# Mutations in a minibinder against a phage ribonucleotide reductase

Target, a ribonucleotide reductase (possibly one domain) from unclassified Caudoviricetes: MTRSRLPERRPSIWFNTEWQGHEFAVTVGVDPASGAPLEVFANAKRGAMHSTIADAAVVISVALQHGATIPELRRSLLLELTFDGTEVPASPIGAILKAVEEGLARLATGEAI

Starting minibinder, 88 residues: QLPYNIMIKLQKDGTVSLGVAEPSEKPFEPPSKVEIKKTISAKRFIELIAKELGVDEDEVRIMLANLDEGNRDLSRALENVAEKIIKQ

Backbone model:
């Protein structure tokens, strides 16, 4: 599969999120040719995990540009339980992918968080 | 075509901030110099997208929830509506 590159001009959707106490911004670039997200950036507000979170986003972007889909990428990622029994991502890659899905859902519903 | 990226920021309070950014010249770098131009409610944004596409708001919500599958009409409408609001 050849890599799909996003054109210079593209719409981007941007929101803030949090995982394991790490606050970060997620930016999703949409490919106008396919109408699908083909790039993801993540930028931590604090530096403790910023490189790990940013590199996870690069890996996700490369995968998307080689034909992977967000559900496909999420399928086998590790989860962990919180005190209330809720499953949450156990990794930065899972956290970013969940944040993308939640951000799109928030836009679709127009709900405050 | 515009010489900048359209940026759509989802705020925690249920509003959407619309702006522009310079495209990155380097691979895997986010757009830079983001300038927010207008802020409107997400509900109003959805209404305008529905009008642009000629569909109802519930259909727009379904299209947005499935954006990860790709939708060229939705992607174009997101950009066009945001651009129109910015230029007002």
């Amino acid at each position: 599969m050849t890599r799909s590159r996003l054109p210079e001009r593209r719409p981007s959707i941007w929101f803030n999120t949090e995982w394991q106490g790490h606050e970060f911004a997620v930016t999703v670039g949409v490919d106008p040719a396919s109408g699908a997200p083909l790039e993801v950036f993540a930028n931590a507000k604090r530096g403790a995990m910023h490189s790990t979170i940013a590199d996870a986003a690069v890996v996700i972007s490369v995968a998307l540009q080689h034909g992977a889909t967000i559900p496909e990428l999420r399928r086998s990622l590790l989860l962990e339980l919180t005190f209330d029994g809720t499953e949450v991502p156990a990794s930065p890659i899972g956290a970013i992918l969940k944040a993308v899905e939640e951000g799109l859902a928030r836009l679709a519903t127009g709900e405050a968080i | 075509q515009l010489p900048y990226n359209i940026m759509i920021k989802l705020q925690k309070d249920g509003t959407v901030s619309l702006g522009v950014a310079e495209p990155s010249e380097k691979p895997f770098e986010p757009p830079s110099k983001v300038e927010i131009k207008k802020t409107i409610s997400a509900k109003r944004f959805i209404e305008l997208i529905a009008k642009e596409l000629g569909v109802d708001e519930d259909e727009v919500r379904i299209m947005l929830a499935n954006l990860d599958e790709g939708n060229r009409d939705l992607s174009r409408a997101l950009e066009n509506v945001a651009e129109k609001i910015i230029k007002q």

The binder's first strand pairs with a target strand through backbone hydrogen bonds to target S12 and W14. A binder loop covers target F41, V58, S61 and V62, and the second binder helix lies against target L104, L107 and A108. The target's arginine-rich N-terminal segment runs alongside. All structures and changes in binding described here are computed, not measured. Each variant is compared with its parent, the best design up to that point.

## P27->E

Binder P27 lies in a loop and makes no lasting contact with the target. Glutamate here gives a predicted gain in binding, and the variant becomes the parent. E27 forms salt bridges with target R3 and R5, so the benefit probably comes from pairing an acid with these basic residues. Elsewhere, binder N5 gains a hydrogen bond to the target E8 backbone, while binder E83 loses its salt bridge to target R9.

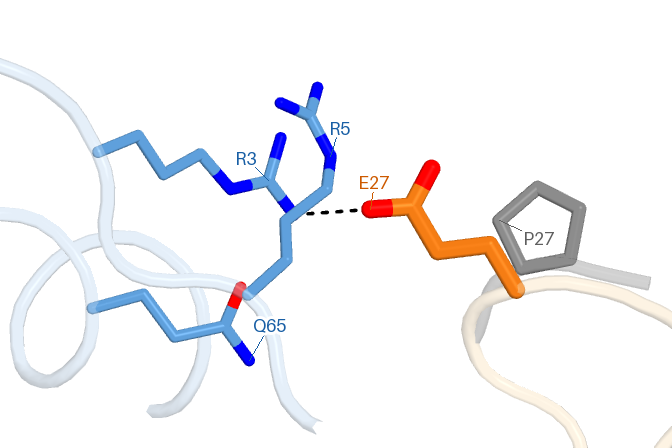
P27->E, with the old side chain in gray, the new one in orange, and target R3, R5 and Q65 in blue. Dashes in these pictures mark polar contacts in a single prediction; a bond that most other predictions lack is treated as absent in the text.

## I6->G and F45->Y

Binder I6, in the first strand, pairs backbone to backbone with target S12, and binder F45, in the first helix, rests against target L107. Together the mutations cause a large predicted loss. G6 keeps the backbone bond, but Y45 only grazes L107. Glycine may loosen the strand, and the added hydroxyl may suit a nonpolar site poorly; their effects cannot be separated.

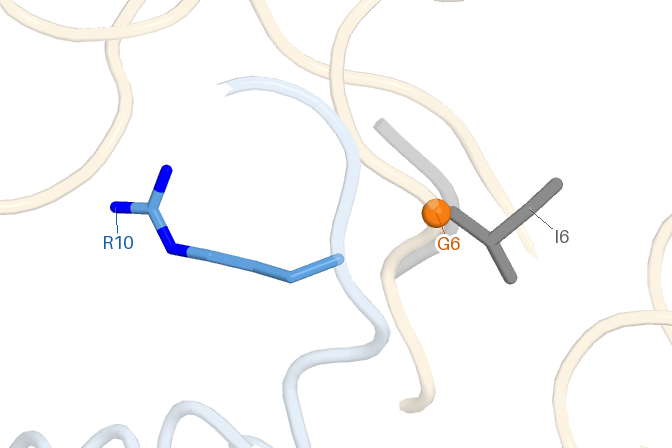
I6->G, shown with target R10.

## D68->H

In the second helix, binder D68 is in marginal contact with target A36, P37, I70 and P71. Predicted binding is essentially unchanged by histidine, and the parent is kept. The ring settles against target P71, while binder N5 loses its bond to target E8. The extra packing apparently brings no net benefit.

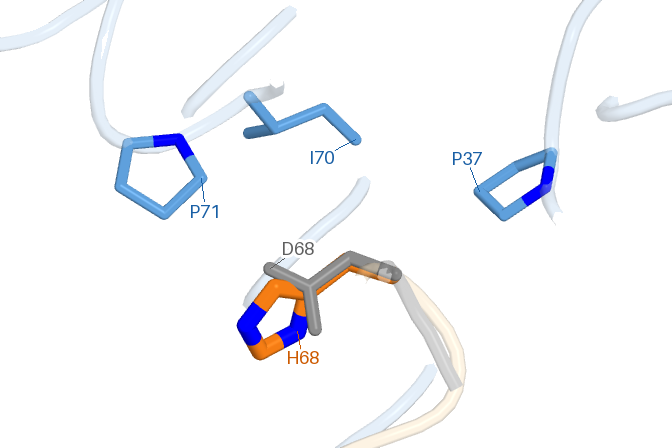
D68->H beside target P37, I70 and P71.

## Q11->G

Binder Q11, in the first strand, has no persistent target partner. The calculation is indifferent to its replacement by glycine, which is not adopted. G11 only brushes target R106 and I113, and the glutamine side chain seems to contribute little.

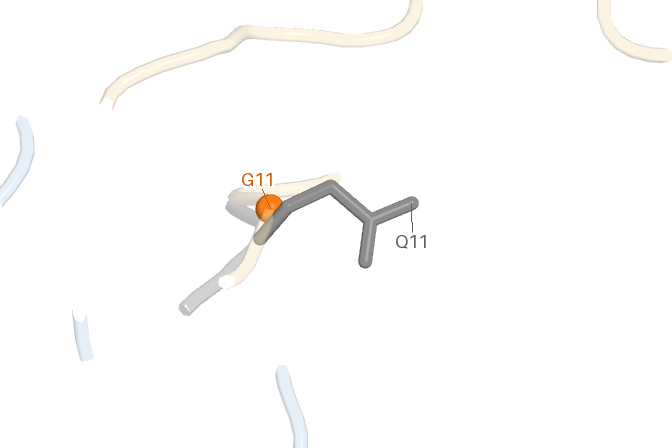
Q11->G, with no target residue near enough to be drawn.

## F28->Y

The ring of binder loop residue F28 lies on V58 and V62 of a target helix. Tyrosine is predicted to destabilize the complex. Y28 retains both contacts, adds packing against target S61 and hydrogen-bonds to target R3, although the bond from binder N5 to target E8 disappears. The local contacts do not explain the loss; partly burying a hydroxyl may cost more than its hydrogen bond returns.

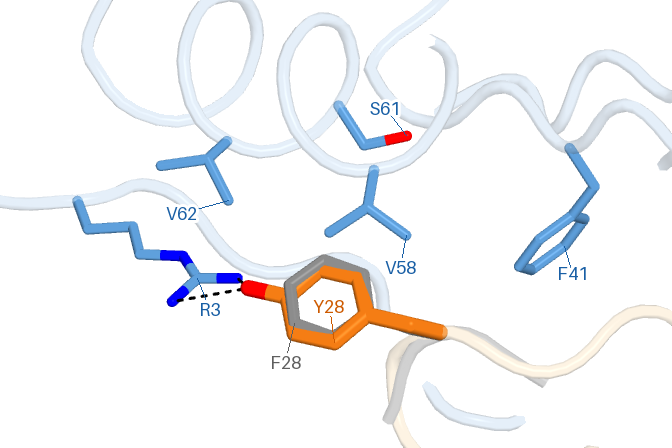
F28->Y among target R3, F41, V58, S61 and V62.

## I8->A

Binder I8 makes backbone hydrogen bonds to target S12 and W14 and sets its side chain against target I13. With alanine, predicted binding is reduced. The backbone bonds survive, but the contact with I13 does not. The paired strands probably need this hydrophobic packing, and alanine is also a poorer strand former than isoleucine.

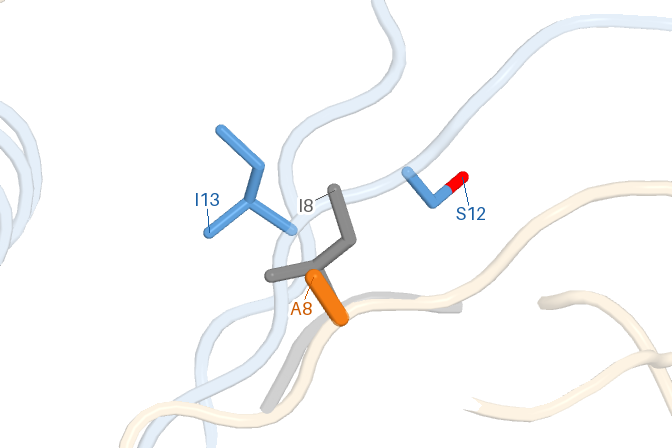
I8->A opposite target S12 and I13.

## K9->E and R61->L

Binder strand residue K9 lies along target W14. Binder R61, in the second helix, contacts target A108 and hydrogen-bonds to its backbone. The double mutation is strongly disfavored by the calculation. E9 and L61 keep the respective packing contacts, but the hydrogen bond to A108 is gone. That loss, the charge reversal beside W14, or both could be responsible.

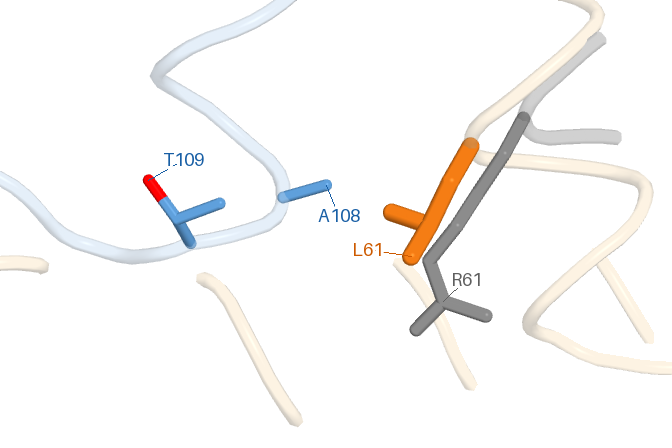
R61->L next to target A108 and T109.

## A65->G

Binder A65, in the second helix, just reaches target A108. Removing its methyl group leaves predicted binding about the same, so alanine stays. G65 has no regular target contact, which suggests that the original one matters little.

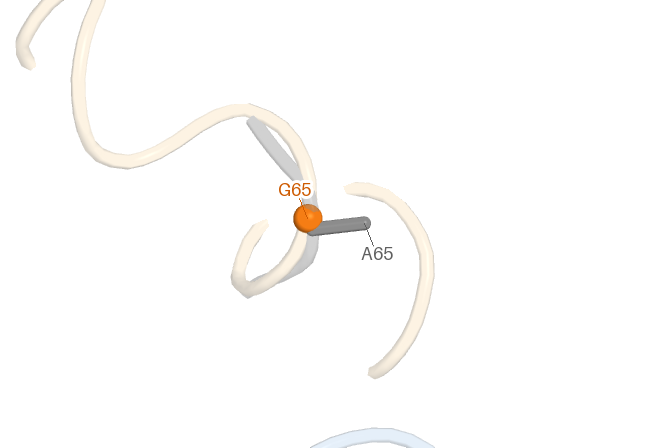
A65->G, with no target residue within drawing distance.

## S24->P and S75->A

Both binder serines make only glancing contacts: loop residue S24 with target E8 and R10, and S75, in the third helix, with target V30 and G35. Predicted binding is improved, and both mutations pass into the parent. P24 packs against R10, whereas A75 stays at the fringe of V30 and G35. Elsewhere, binder I36 meets target W14, binder E83 regains target R9, and binder L10 shifts from target I13 and F15 toward R106. Proline may stiffen the loop and alanine may steady the helix, but neither is tested alone.

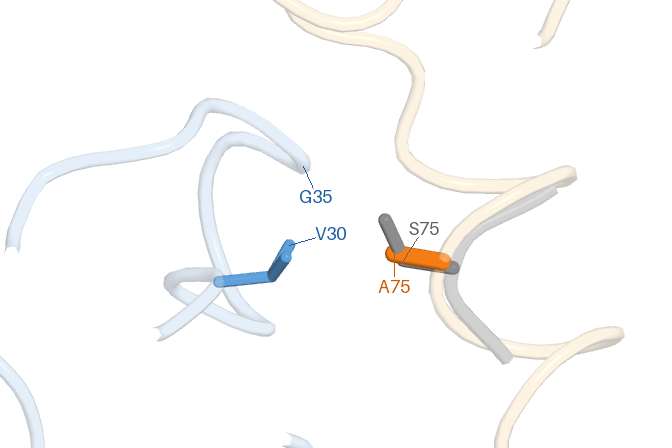
S75->A near target V30 and G35.

## L64->K

From the second helix, binder L64 presses against target L107 and A108. Lysine produces a large predicted loss. K64 holds no stable contact with the target, and binder K12 loses its backbone bond to target I113 as neighboring contacts rearrange. A charged amine is probably a poor match for this nonpolar patch.

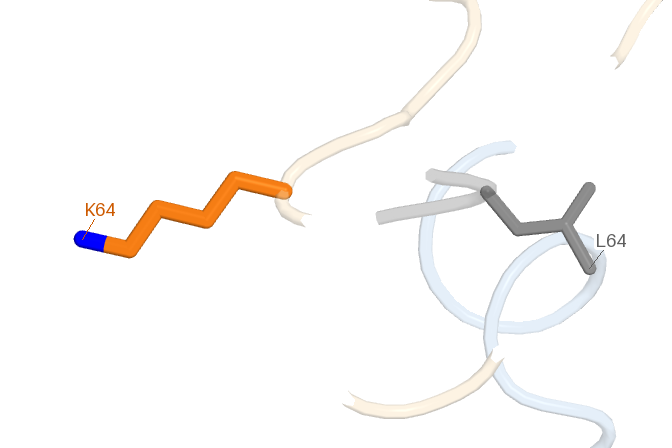
L64->K, with the old binder overlaid on the new pose and no target residue close enough to draw.

## P24->Q and R61->Y

In the parent, binder P24 rests on target R10, and binder R61 both touches target A108 and bonds to its backbone. The pair of mutations is about neutral in the calculation and is not carried forward. Q24 keeps the packing and adds hydrogen bonds to R10 and the target E8 backbone. Y61 lies against target A108 and T109 without the arginine's hydrogen bond. A gain at one site may offset a loss at the other, or both effects may be small.

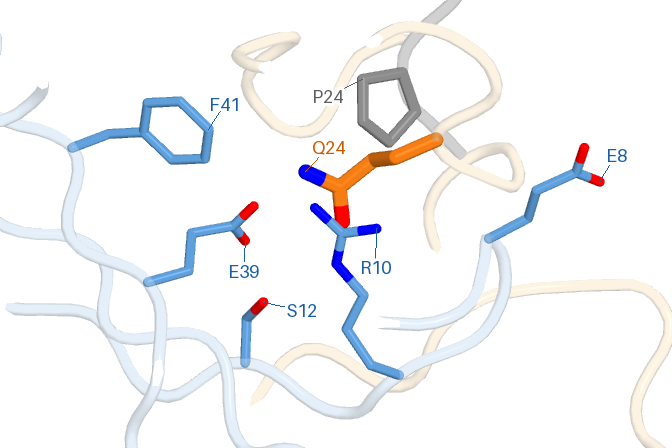
P24->Q with target E8, R10, S12, E39 and F41.

## L64->I

This mutation moves the branch point of the binder side chain that contacts target L107 and A108. It is predicted to stabilize the complex, and the variant becomes the parent. I64 keeps the same partners, while new packing appears between binder K43 and target G110 and between binder N5 and target R9. Isoleucine preserves the hydrophobic character that lysine lacks and may seat the helix better, though the contacts alone do not establish this.

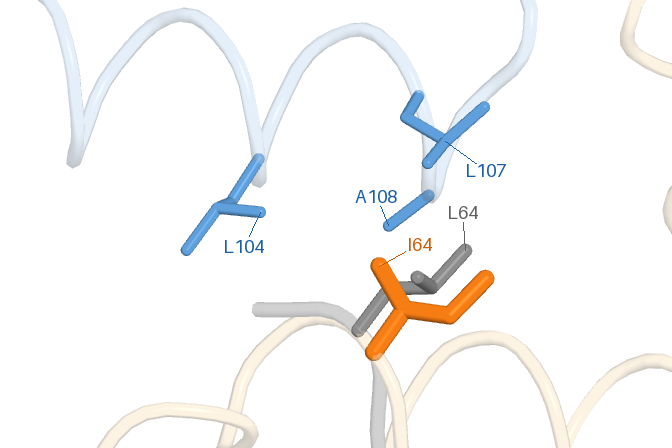
L64->I against target L104, L107 and A108.

## D13->I

Binder D13 sits in the loop after the first strand, lightly touching target A112. The calculation disfavors isoleucine here. The new side chain merely skims target G110, binder K12 loses its backbone bond to target I113, and binder K43 leaves G110. Aspartate often suits tight turns, so a branched hydrophobic residue may distort the loop that holds the target's C-terminal tail.

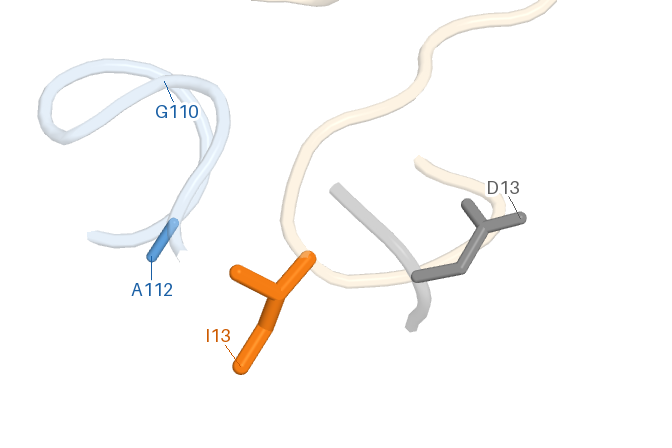
D13->I near target G110 and A112.

## L10->D

Binder L10 pairs with the backbone of target W14 and reaches G103, R106 and L107 on a target helix. Aspartate brings a predicted loss. D10 keeps the backbone bond, touches target F15 and forms a salt bridge with R106, but gives up the packing on G103 and L107. The ion pair probably cannot repay the lost hydrophobic contact and the cost of desolvating a carboxylate.

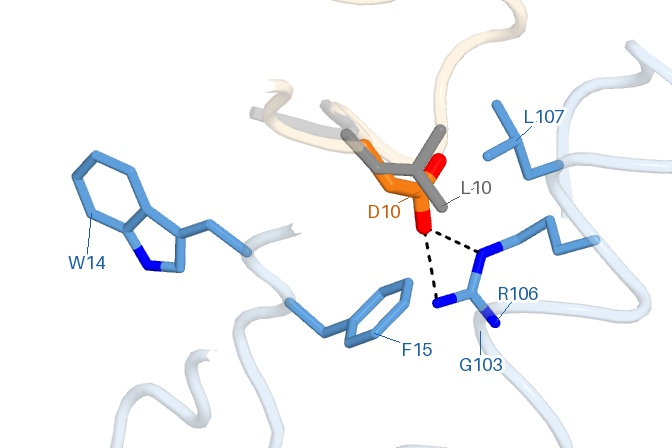
L10->D among target W14, F15, G103, R106 and L107.

## E79->R

Binder E79, in the third helix, forms a salt bridge with target R9 and contacts target P11. Reversing the charge has little effect on predicted binding, and the parent is retained. R79 lies against target R9, P11 and P32. Binder N5 loses its bonds to the target backbone, while binder I6 gains one to target R10. Broader packing may compensate for the missing salt bridge.

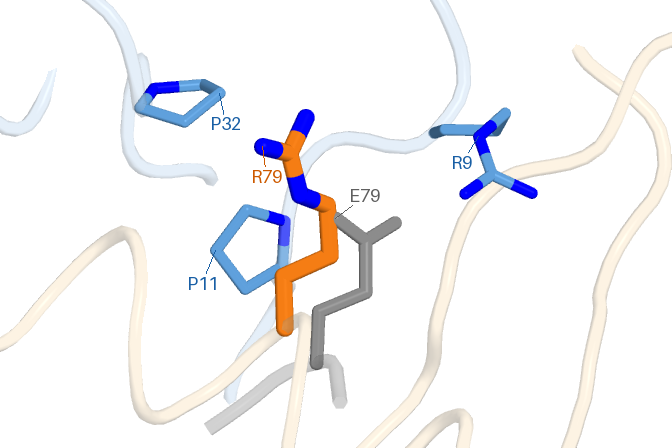
E79->R beside target R9, P11 and P32.

## E27->L

Binder loop residue E27 is salt-bridged to target R3 and R5. Predicted binding is sharply reduced with leucine. L27 still touches R3 but can form neither ion pair. Since glutamate is preferred to both proline and leucine, negative charge is the likely asset at this position.

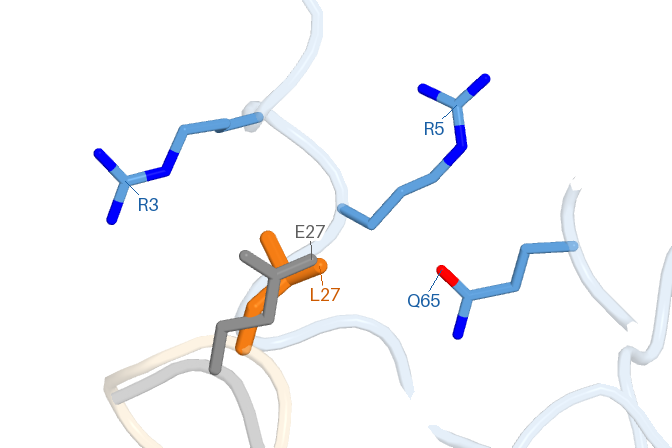
E27->L with target R3, R5 and Q65.

## R61->W

Binder R61 packs against target A108 and donates a hydrogen bond to its backbone. Tryptophan is predicted to destabilize the complex greatly. W61 covers target A108 and T109 without that bond, and binder E79 loses its salt bridge to target R9. Arginine may be valuable for capping the end of the target helix. Tyrosine also lacks the bond yet is tolerated alongside P24->Q, so either Q24 compensates or tryptophan's bulk carries its own penalty.

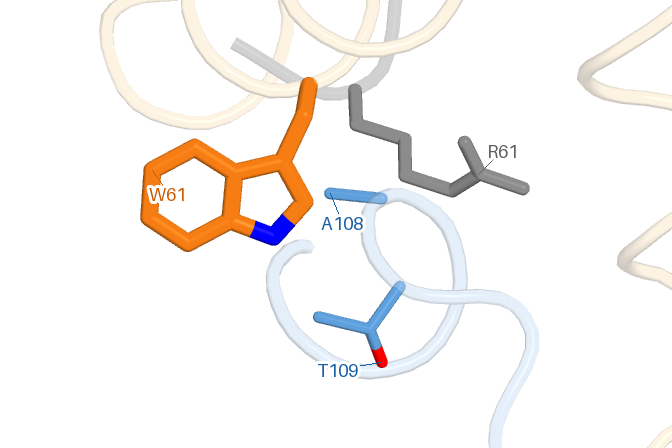
R61->W next to target A108 and T109.

## The final design and what the predictions favor

The best design carries S24->P, P27->E, L64->I and S75->A: QLPYNIMIKLQKDGTVSLGVAEPPEKEFEPPSKVEIKKTISAKRFIELIAKELGVDEDEVRIMIANLDEGNRDLARALENVAEKIIKQ

It shows a large predicted gain over the starting binder, and its interface is modelled with confidence.

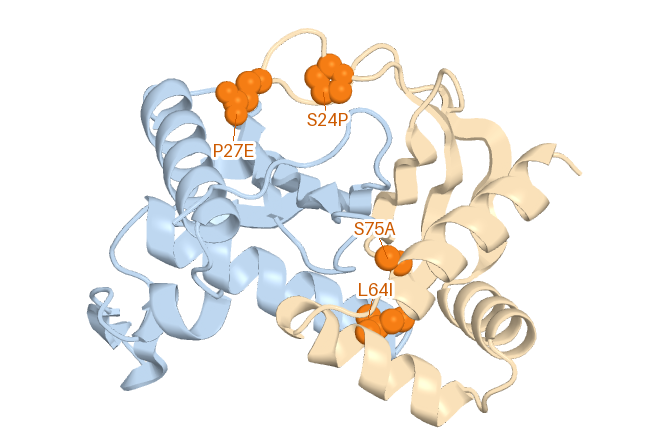
The final complex, with the target in pale blue, the binder in pale orange, and side chains that differ from the start as orange spheres.

The predictions favor a binder strand paired with target S12 and W14 and reinforced by sizeable hydrophobic side chains: binder I8 against target I13, and binder L10 against target G103, R106 and L107. Alanine at position 8 or aspartate at 10 is disfavored even with the backbone bonds intact.

On the target's C-terminal helix, the calculation prefers an aliphatic residue at binder position 64, with isoleucine ahead of leucine and lysine far behind. Arginine is the best-supported choice at binder position 61, where it bonds to the target A108 backbone and where tryptophan is strongly disfavored.

In the long binder loop, the favored residues are glutamate at 27, facing target R3 and R5, and phenylalanine rather than tyrosine at 28, over target V58 and V62. Binder P24 and A75 are favored as a pair. Binder positions 11, 65, 68 and 79 each tolerate the one substitution tried. The predictions argue against leucine at binder position 27, isoleucine at 13, and the combinations I6->G with F45->Y and K9->E with R61->L.